# A minibinder for a BrnT family toxin

The target is a BrnT family toxin from Rhizobiaceae.

Target sequence: MRIVFDEIKRRSNIQKHGYDFDLIEHSFFVAARIFEAKQGRKVAIGPIGPNLISVIFVPLGREGLSVLSMRRASKKERRAYGIV

Starting binder: MRVKDLGISNFELMLKAIQVMKKQAKARGITSEEEKIEFYKNNLRQRFQPFYSPEELEKEIDRVIEKAKQ

Here is the predicted structure of the unmutated complex.
Amino acid sequence: MRIVFDEIKRRSNIQKHGYDFDLIEHSFFVAARIFEAKQGRKVAIGPIGPNLISVIFVPLGREGLSVLSMRRASKKERRAYGIV
Amino acid sequence: MRVKDLGISNFELMLKAIQVMKKQAKARGITSEEEKIEFYKNNLRQRFQPFYSPEELEKEIDRVIEKAKQ
Repeated sequence: MRIVFDEIKRRSNIQKHGYDFDLIEHSFFVAARIFEAKQGRKVAIGPIGPNLISVIFVPLGREGLSVLSMRRASKKERRAYGIV
Repeated sequence: MRVKDLGISNFELMLKAIQVMKKQAKARGITSEEEKIEFYKNNLRQRFQPFYSPEELEKEIDRVIEKAKQ
């Protein structure tokens, strides 16, 4: 699985949300749940360290995805993930 | 533009996800093998639907489940 992102977007996301796309590892996707969003986008919600994180992406074939945004999961998103 | 290889295939991700779900099934008291398999399949469907057609996803899940049975 490969993730693709724009360096300008990566830096902008750090400034806006405090999360670096480079933190995304395969372990995130092991525990993540994926939901539909509008306009062909998807949301992966899962833990990174002590936080539940939302990664907004577009699939690039079977084994790839383009990362658009990364931020702390909203209250609604945490509920959708299923607080265990 | 940057490309980061996560060093894992979708098949391998599904196998790892099953190991996590085995612990969840035990914690939830799911003991029937039939119930466990359906629990795994439902979770894998939810997680991997964006990457596959429904038919391809079912075939991949079946392969992963068979591999996980050892």

All structures and outcomes here are computed predictions rather than measurements, and real binding may differ.

## Around target residues 26–34

The first variant is I8L/Q46F. Binder I8 shares a backbone hydrogen bond with target M1 and touches target H26, while binder Q46 lies against target R33 and bonds to the backbone of target I34. In the prediction, the pair appears severely detrimental to binding. No reliable pose emerges, so contacts cannot explain the loss, and the starting design remains the incumbent.

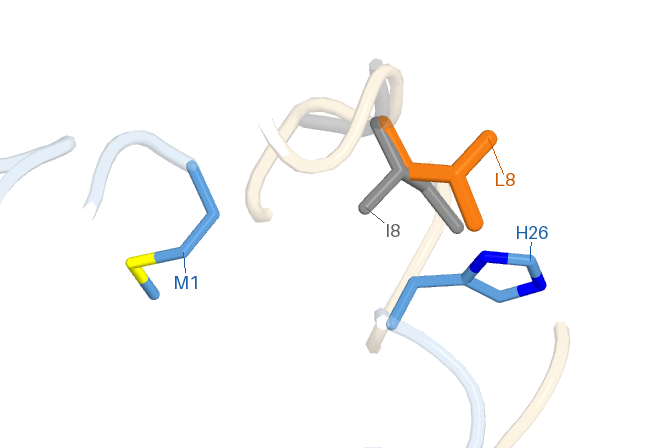
I8L beside target M1 and H26, with the old side chain gray, the new one orange and target residues blue. In every panel, a dashed line is a polar contact in that particular model; the description keeps to bonds found in a majority of the models.

R47K replaces an arginine in the binder's second helix that hydrogen-bonds to the backbone of target V30. Per the model, it appears to boost binding greatly, and the variant becomes the incumbent. The lysine bonds to the target backbone at F29, V30 and A32 and touches I34. Its compact ammonium group probably caps the carbonyls at the end of this target helix better than a broad guanidinium can.

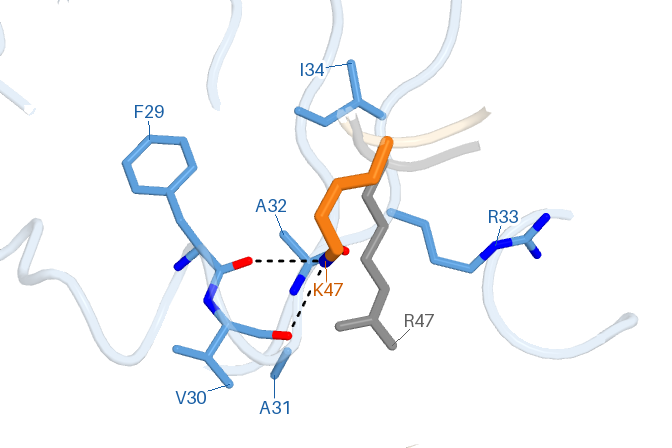
R47K beside target residues F29 to I34.

D5Y/S9A/L13K/K47V alters that lysine, an aspartate salt-bridged to target R2, a serine at the interface margin, and a leucine resting on target M1, F29 and V30. Here the replacements sharply lower predicted binding. The binder cannot be placed with confidence; losing the cap and putting charge on a nonpolar patch are both plausible causes.

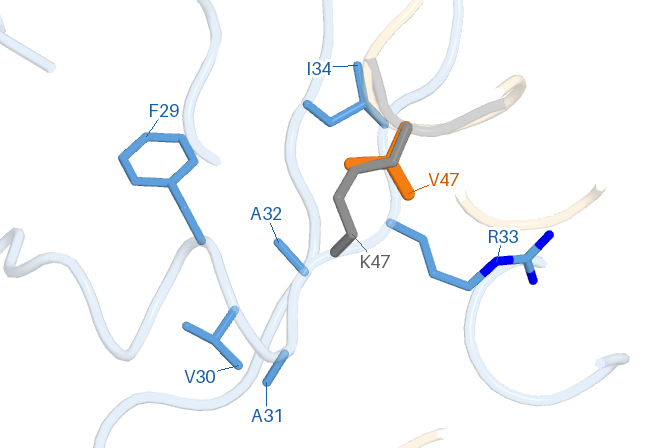
K47V laid onto the earlier design's pose, beside target F29 to I34.

K4E/L13E/K16E/K47R restores the arginine and introduces glutamates. Binder K4 pairs with target I3, bonds to the backbone of target D22 and I24, and forms a salt bridge with target E25; binder L13 and K16 both touch target V30. The computed effect on binding is a large reduction. The binder adopts a different pose, with its E13 and R47 near target R33. Negative charge may suit neither the acidic nor the nonpolar part of the original site.

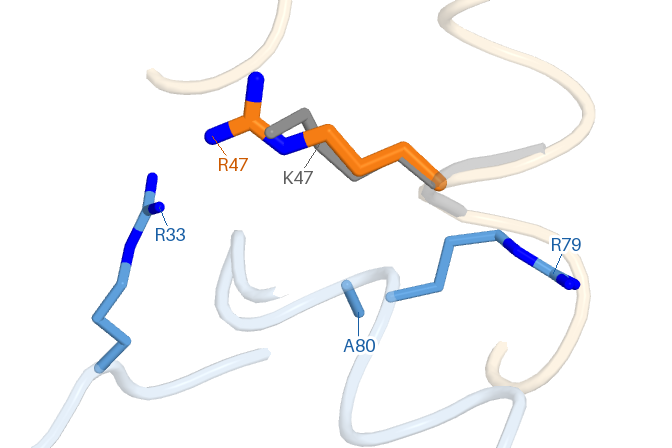
K47R near target R33, R79 and A80, with the old binder laid onto the new pose.

K4G/D5A/L6D/K47L changes the capping lysine, the binder strand's salt bridges to target E25 and R2, and a leucine nestled among target M1, I3, E25, H26 and F29. The set appears highly detrimental to modelled binding. Binder G4 keeps its backbone pairing, but D6 loses the leucine's packing and L47 merely rests on target V30. Strand pairing seems to need support from side chains.

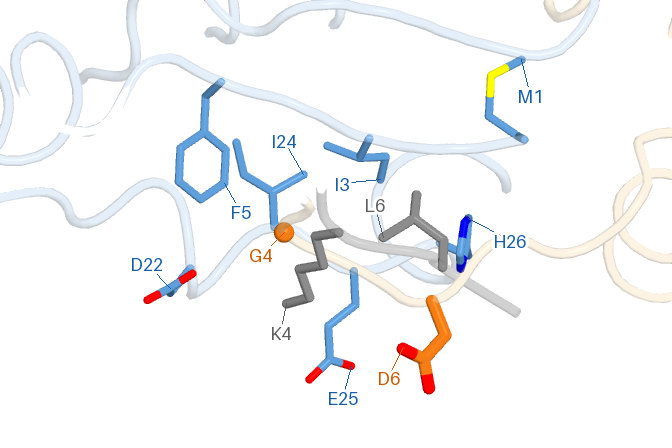
K4G/L6D among target M1, I3, D22, I24, E25 and H26.

R28K/N42E/K47D/Q49E changes two binder residues without steady contacts, the capping lysine, and a glutamine that grazes target E36. By the calculation, it appears to compromise binding. Binder D47 exchanges the cap for contacts with target R33 and I34, and binder E49 sits near target E36. The missing cap and repulsion between acids may both contribute.

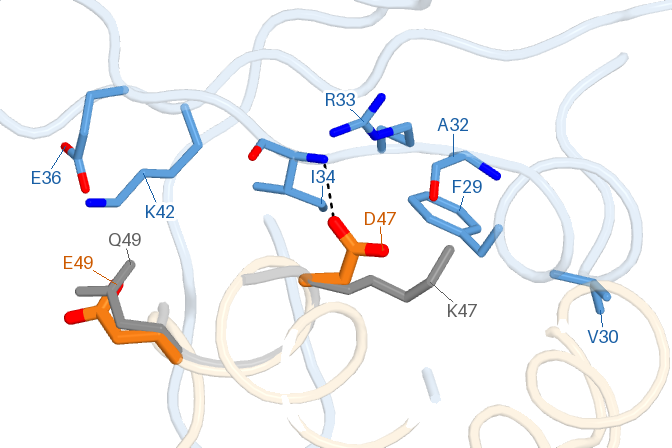
K47D/Q49E near target F29, V30, A32, R33, I34 and E36.

## The paired strands and neighbouring helices

K4T/F51N/Y52Q/E56Q spans the interface. Besides the strand lysine, it replaces a phenylalanine lying against target F57, P59, R62 and L65, and a tyrosine and glutamate that both engage target R62. Here predicted binding falls steeply. No dependable pose remains, so the damage cannot be traced to one site.

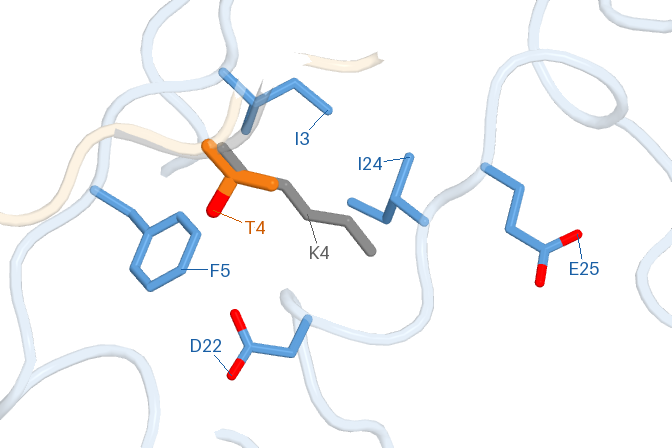
K4T beside target I3, F5, D22, I24 and E25.

A17I/S53G replaces an alanine that just reaches target V30 and a loop serine with no lasting contact. Relative to the incumbent, it does essentially nothing to expected binding and is not kept. Binder I17 now rests on target V30, but binder L13 leaves target F29 and binder K16 leaves target V30, perhaps an even trade.

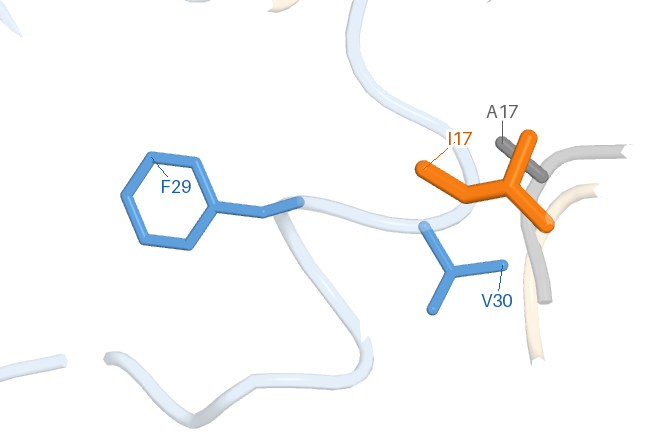
A17I beside target F29 and V30.

K47M alone swaps the lysine capping target F29, V30 and A32 for an uncharged chain of similar length. It appears detrimental to computed binding. Methionine only brushes those residues and cannot donate side-chain hydrogen bonds, which supports the inference that the ammonium group matters.

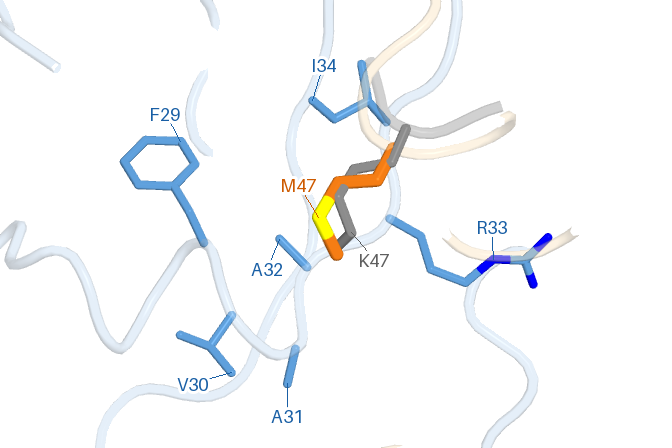
K47M beside target F29 to I34.

R2Y/L6Y replaces an arginine that pairs with target F5 and forms a salt bridge with target D22, along with the leucine lodged by target I3 and F29. Per the prediction, the pair appears to weaken binding. Both backbone pairings survive, but binder Y2 lacks the salt bridge, and binder Y6 gains target I24 while losing target F29. Either the lost charge or the bulkier ring could be responsible.

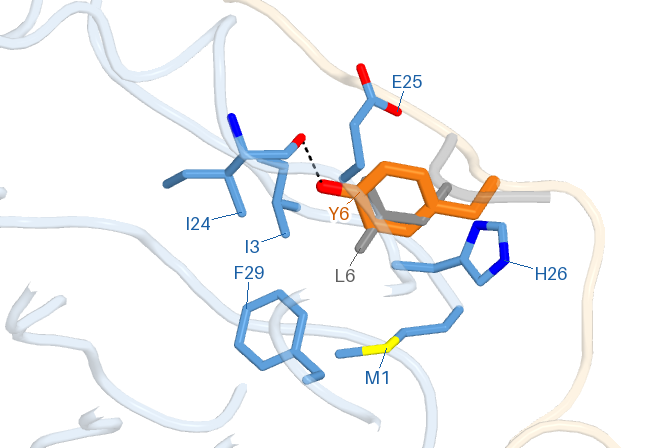
L6Y among target M1, I3, I24, E25, H26 and F29.

Q46R changes only the glutamine bonded to the backbone of target I34. Here the replacement greatly lowers modelled binding. The arginine hardly reaches that residue. The contact change alone explains little; a large cation may be poorly accommodated near target R33 and binder K47.

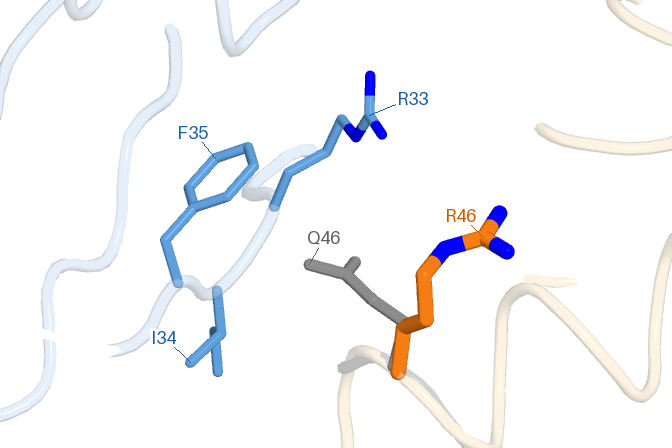
Q46R beside target R33, I34 and F35.

I8L/A17I/M21L/Q46G removes the same glutamine and alters the isoleucine on target H26, the alanine near target V30 and a methionine without steady contact. Predicted binding is about unchanged, and the incumbent stays. Binder L8 keeps the isoleucine's contacts, and I17 meets target V30 as binder L13 leaves it. Binder G46 loses the hydrogen bond, suggesting that this bond is dispensable and that Q46F was the likelier problem in I8L/Q46F.

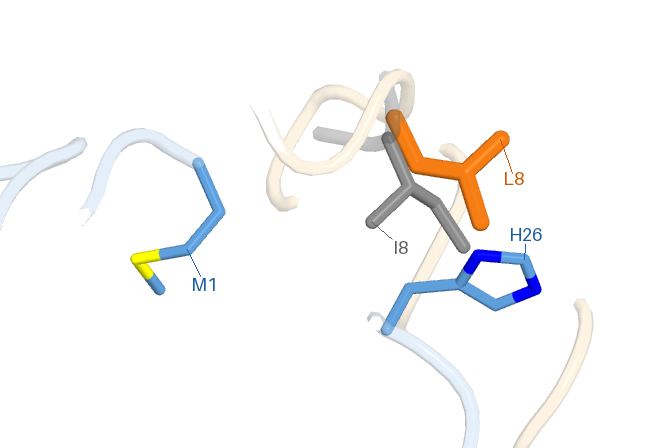
I8L beside target M1 and H26.

K4M/K16V replaces the lysine engaging target D22, I24 and E25 and the lysine on target V30. It appears harmful to binding in the model. Binder V16 still touches target V30, while binder M4 trades the lysine's side-chain hydrogen bonds and salt bridge for packing. That acidic site probably prefers a cation, although binder L13 also loses contacts.

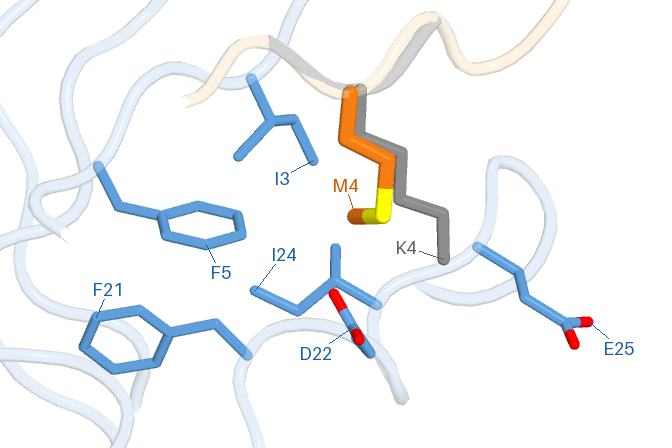
K4M among target I3, F5, F21, D22, I24 and E25.

## Around the target's R62 loop

D5E/V20E/Y52E/E56N changes the aspartate on target R2, a valine skirting target V30, and the tyrosine and glutamate on target R62. By the calculation, it appears to compromise binding. Binder E5 keeps its salt bridge, E52 takes over the one lost at position 56, and E20 finds no steady partner. Relocating a charge pair may not make up for the nonpolar surface removed.

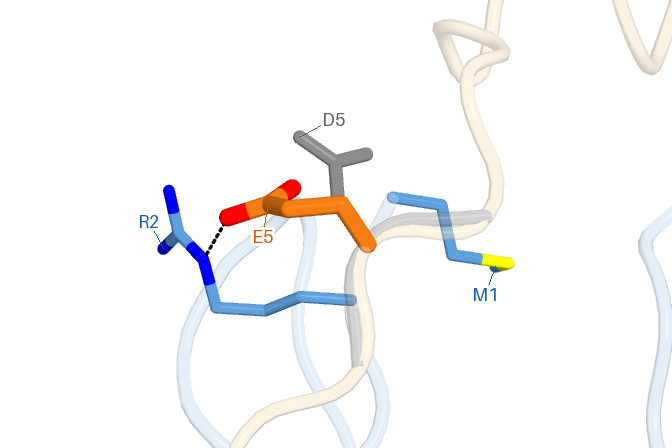
D5E beside target M1 and R2.

Q49S/F51W shortens the glutamine near target E36 and enlarges the ring lying against target F57, P59, R62 and L65. Here the pair raises predicted binding and is carried forward. Binder W51 keeps those contacts, extends to target M1 and I34, and hydrogen-bonds to target R62 and the backbone of target G64. Binder S49 has no steady contact, so the indole's size and NH group offer a likely explanation, though neither replacement is tested alone.

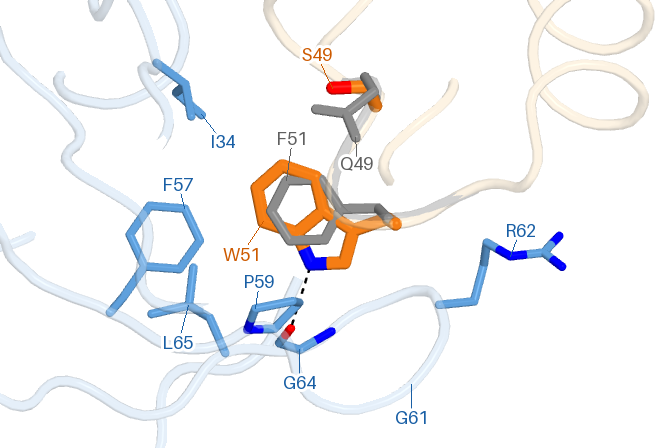
Q49S/F51W near target I34, F57, P59, R62, G64 and L65.

M1Q/N10I/A17V/Q46P replaces a methionine on target V4 and F5, an asparagine bonded to target R62 and E63, and two residues lightly touching target V30 and I34, respectively. Relative to the incumbent, it improves computed binding, and all four replacements are kept. Binder I10 gives up the bond to target R62 but retains target E63 and gains target M1; binder V17 settles on target V30. Binder Q1 still meets target V4, and binder P46 makes little contact. Added nonpolar packing may explain the gain, but no single replacement can be credited.

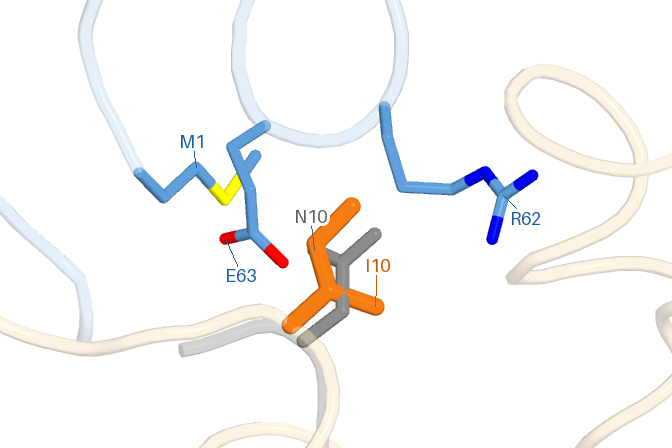
N10I beside target M1, R62 and E63.

## The binder's N terminus and second helix

Q1M/K47D changes the glutamine on target V4 and the lysine capping target F29, V30 and A32. It appears strongly detrimental to expected binding. The methionine keeps the glutamine's contact, but the aspartate bonds only to target I34. Binder W51 also loses target P59, and binder Y52 loses target R62. A carboxylate cannot cap carbonyls, and losing the cap may loosen the neighbouring aromatics.

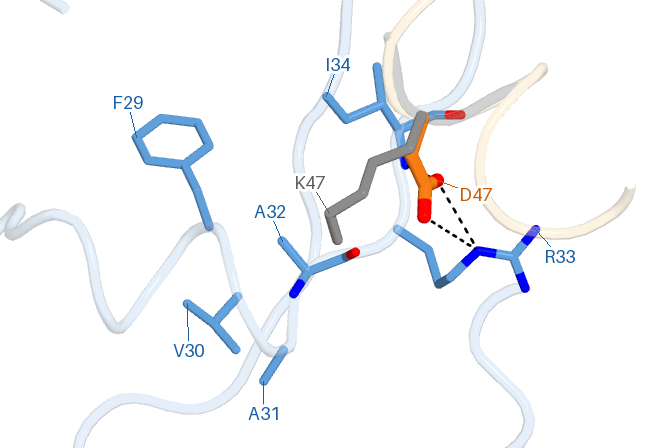
K47D beside target F29 to I34.

Q1M/P46Q/K47R/W51F restores starting residues in place of the glutamine on target V4, the proline near target I34, the capping lysine and the tryptophan by the target loop. Per the model, it appears to compromise binding severely. Of the cap, binder R47 keeps only the bond to target A32, and it sits near the like-charged target R33. Binder F51 touches just target P59 and R62. These losses agree with the earlier results at positions 47 and 51.

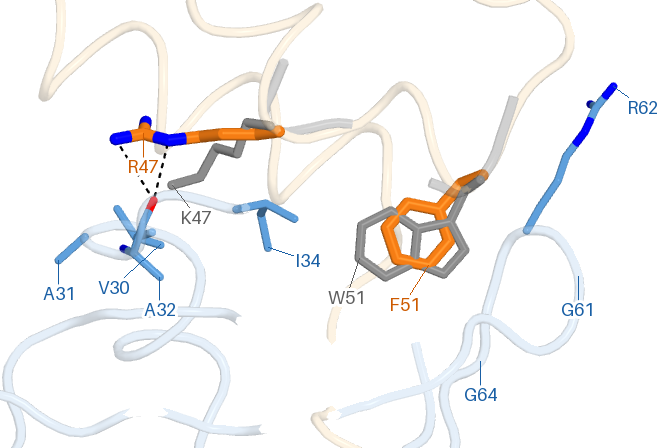
K47R/W51F near target V30, A32, I34, R62 and G64.

## The interface as a whole

The best design carries M1Q/N10I/A17V/Q46P/R47K/Q49S/F51W and is predicted to bind far better than the starting binder.

Final binder: QRVKDLGISIFELMLKVIQVMKKQAKARGITSEEEKIEFYKNNLRPKFSPWYSPEELEKEIDRVIEKAKQ

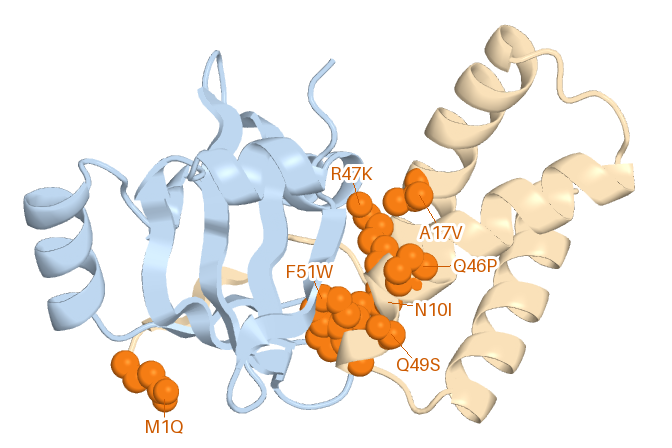
The final complex, with the target pale blue, the binder pale orange and side chains that differ from the start shown as orange spheres.

The predictions most clearly favor lysine at binder position 47, capping the target backbone at F29, V30 and A32. Arginine and methionine each do worse as single replacements, as does every combination containing aspartate, valine or leucine there.

With less certainty, because the replacements come in groups, they favor tryptophan at binder position 51, spanning a largely nonpolar patch and bonding to target G64, with binder Y52 and E56 retained against target R62. They also favor a binder strand paired with the target's N-terminal strand, with cations at positions 2 and 4 facing target D22 and E25, followed by leucine at 6. Aliphatic side chains at binder positions 10, 13 and 17 suit target M1, F29 and V30, although enlarging 17 shows no clear benefit of its own.

The predictions argue against charge at binder positions 6 and 13, and against acids at 4 and 49, which face target acids. Binder position 46 accepts glutamine and, in combinations, glycine or proline, but arginine and probably phenylalanine are best avoided there.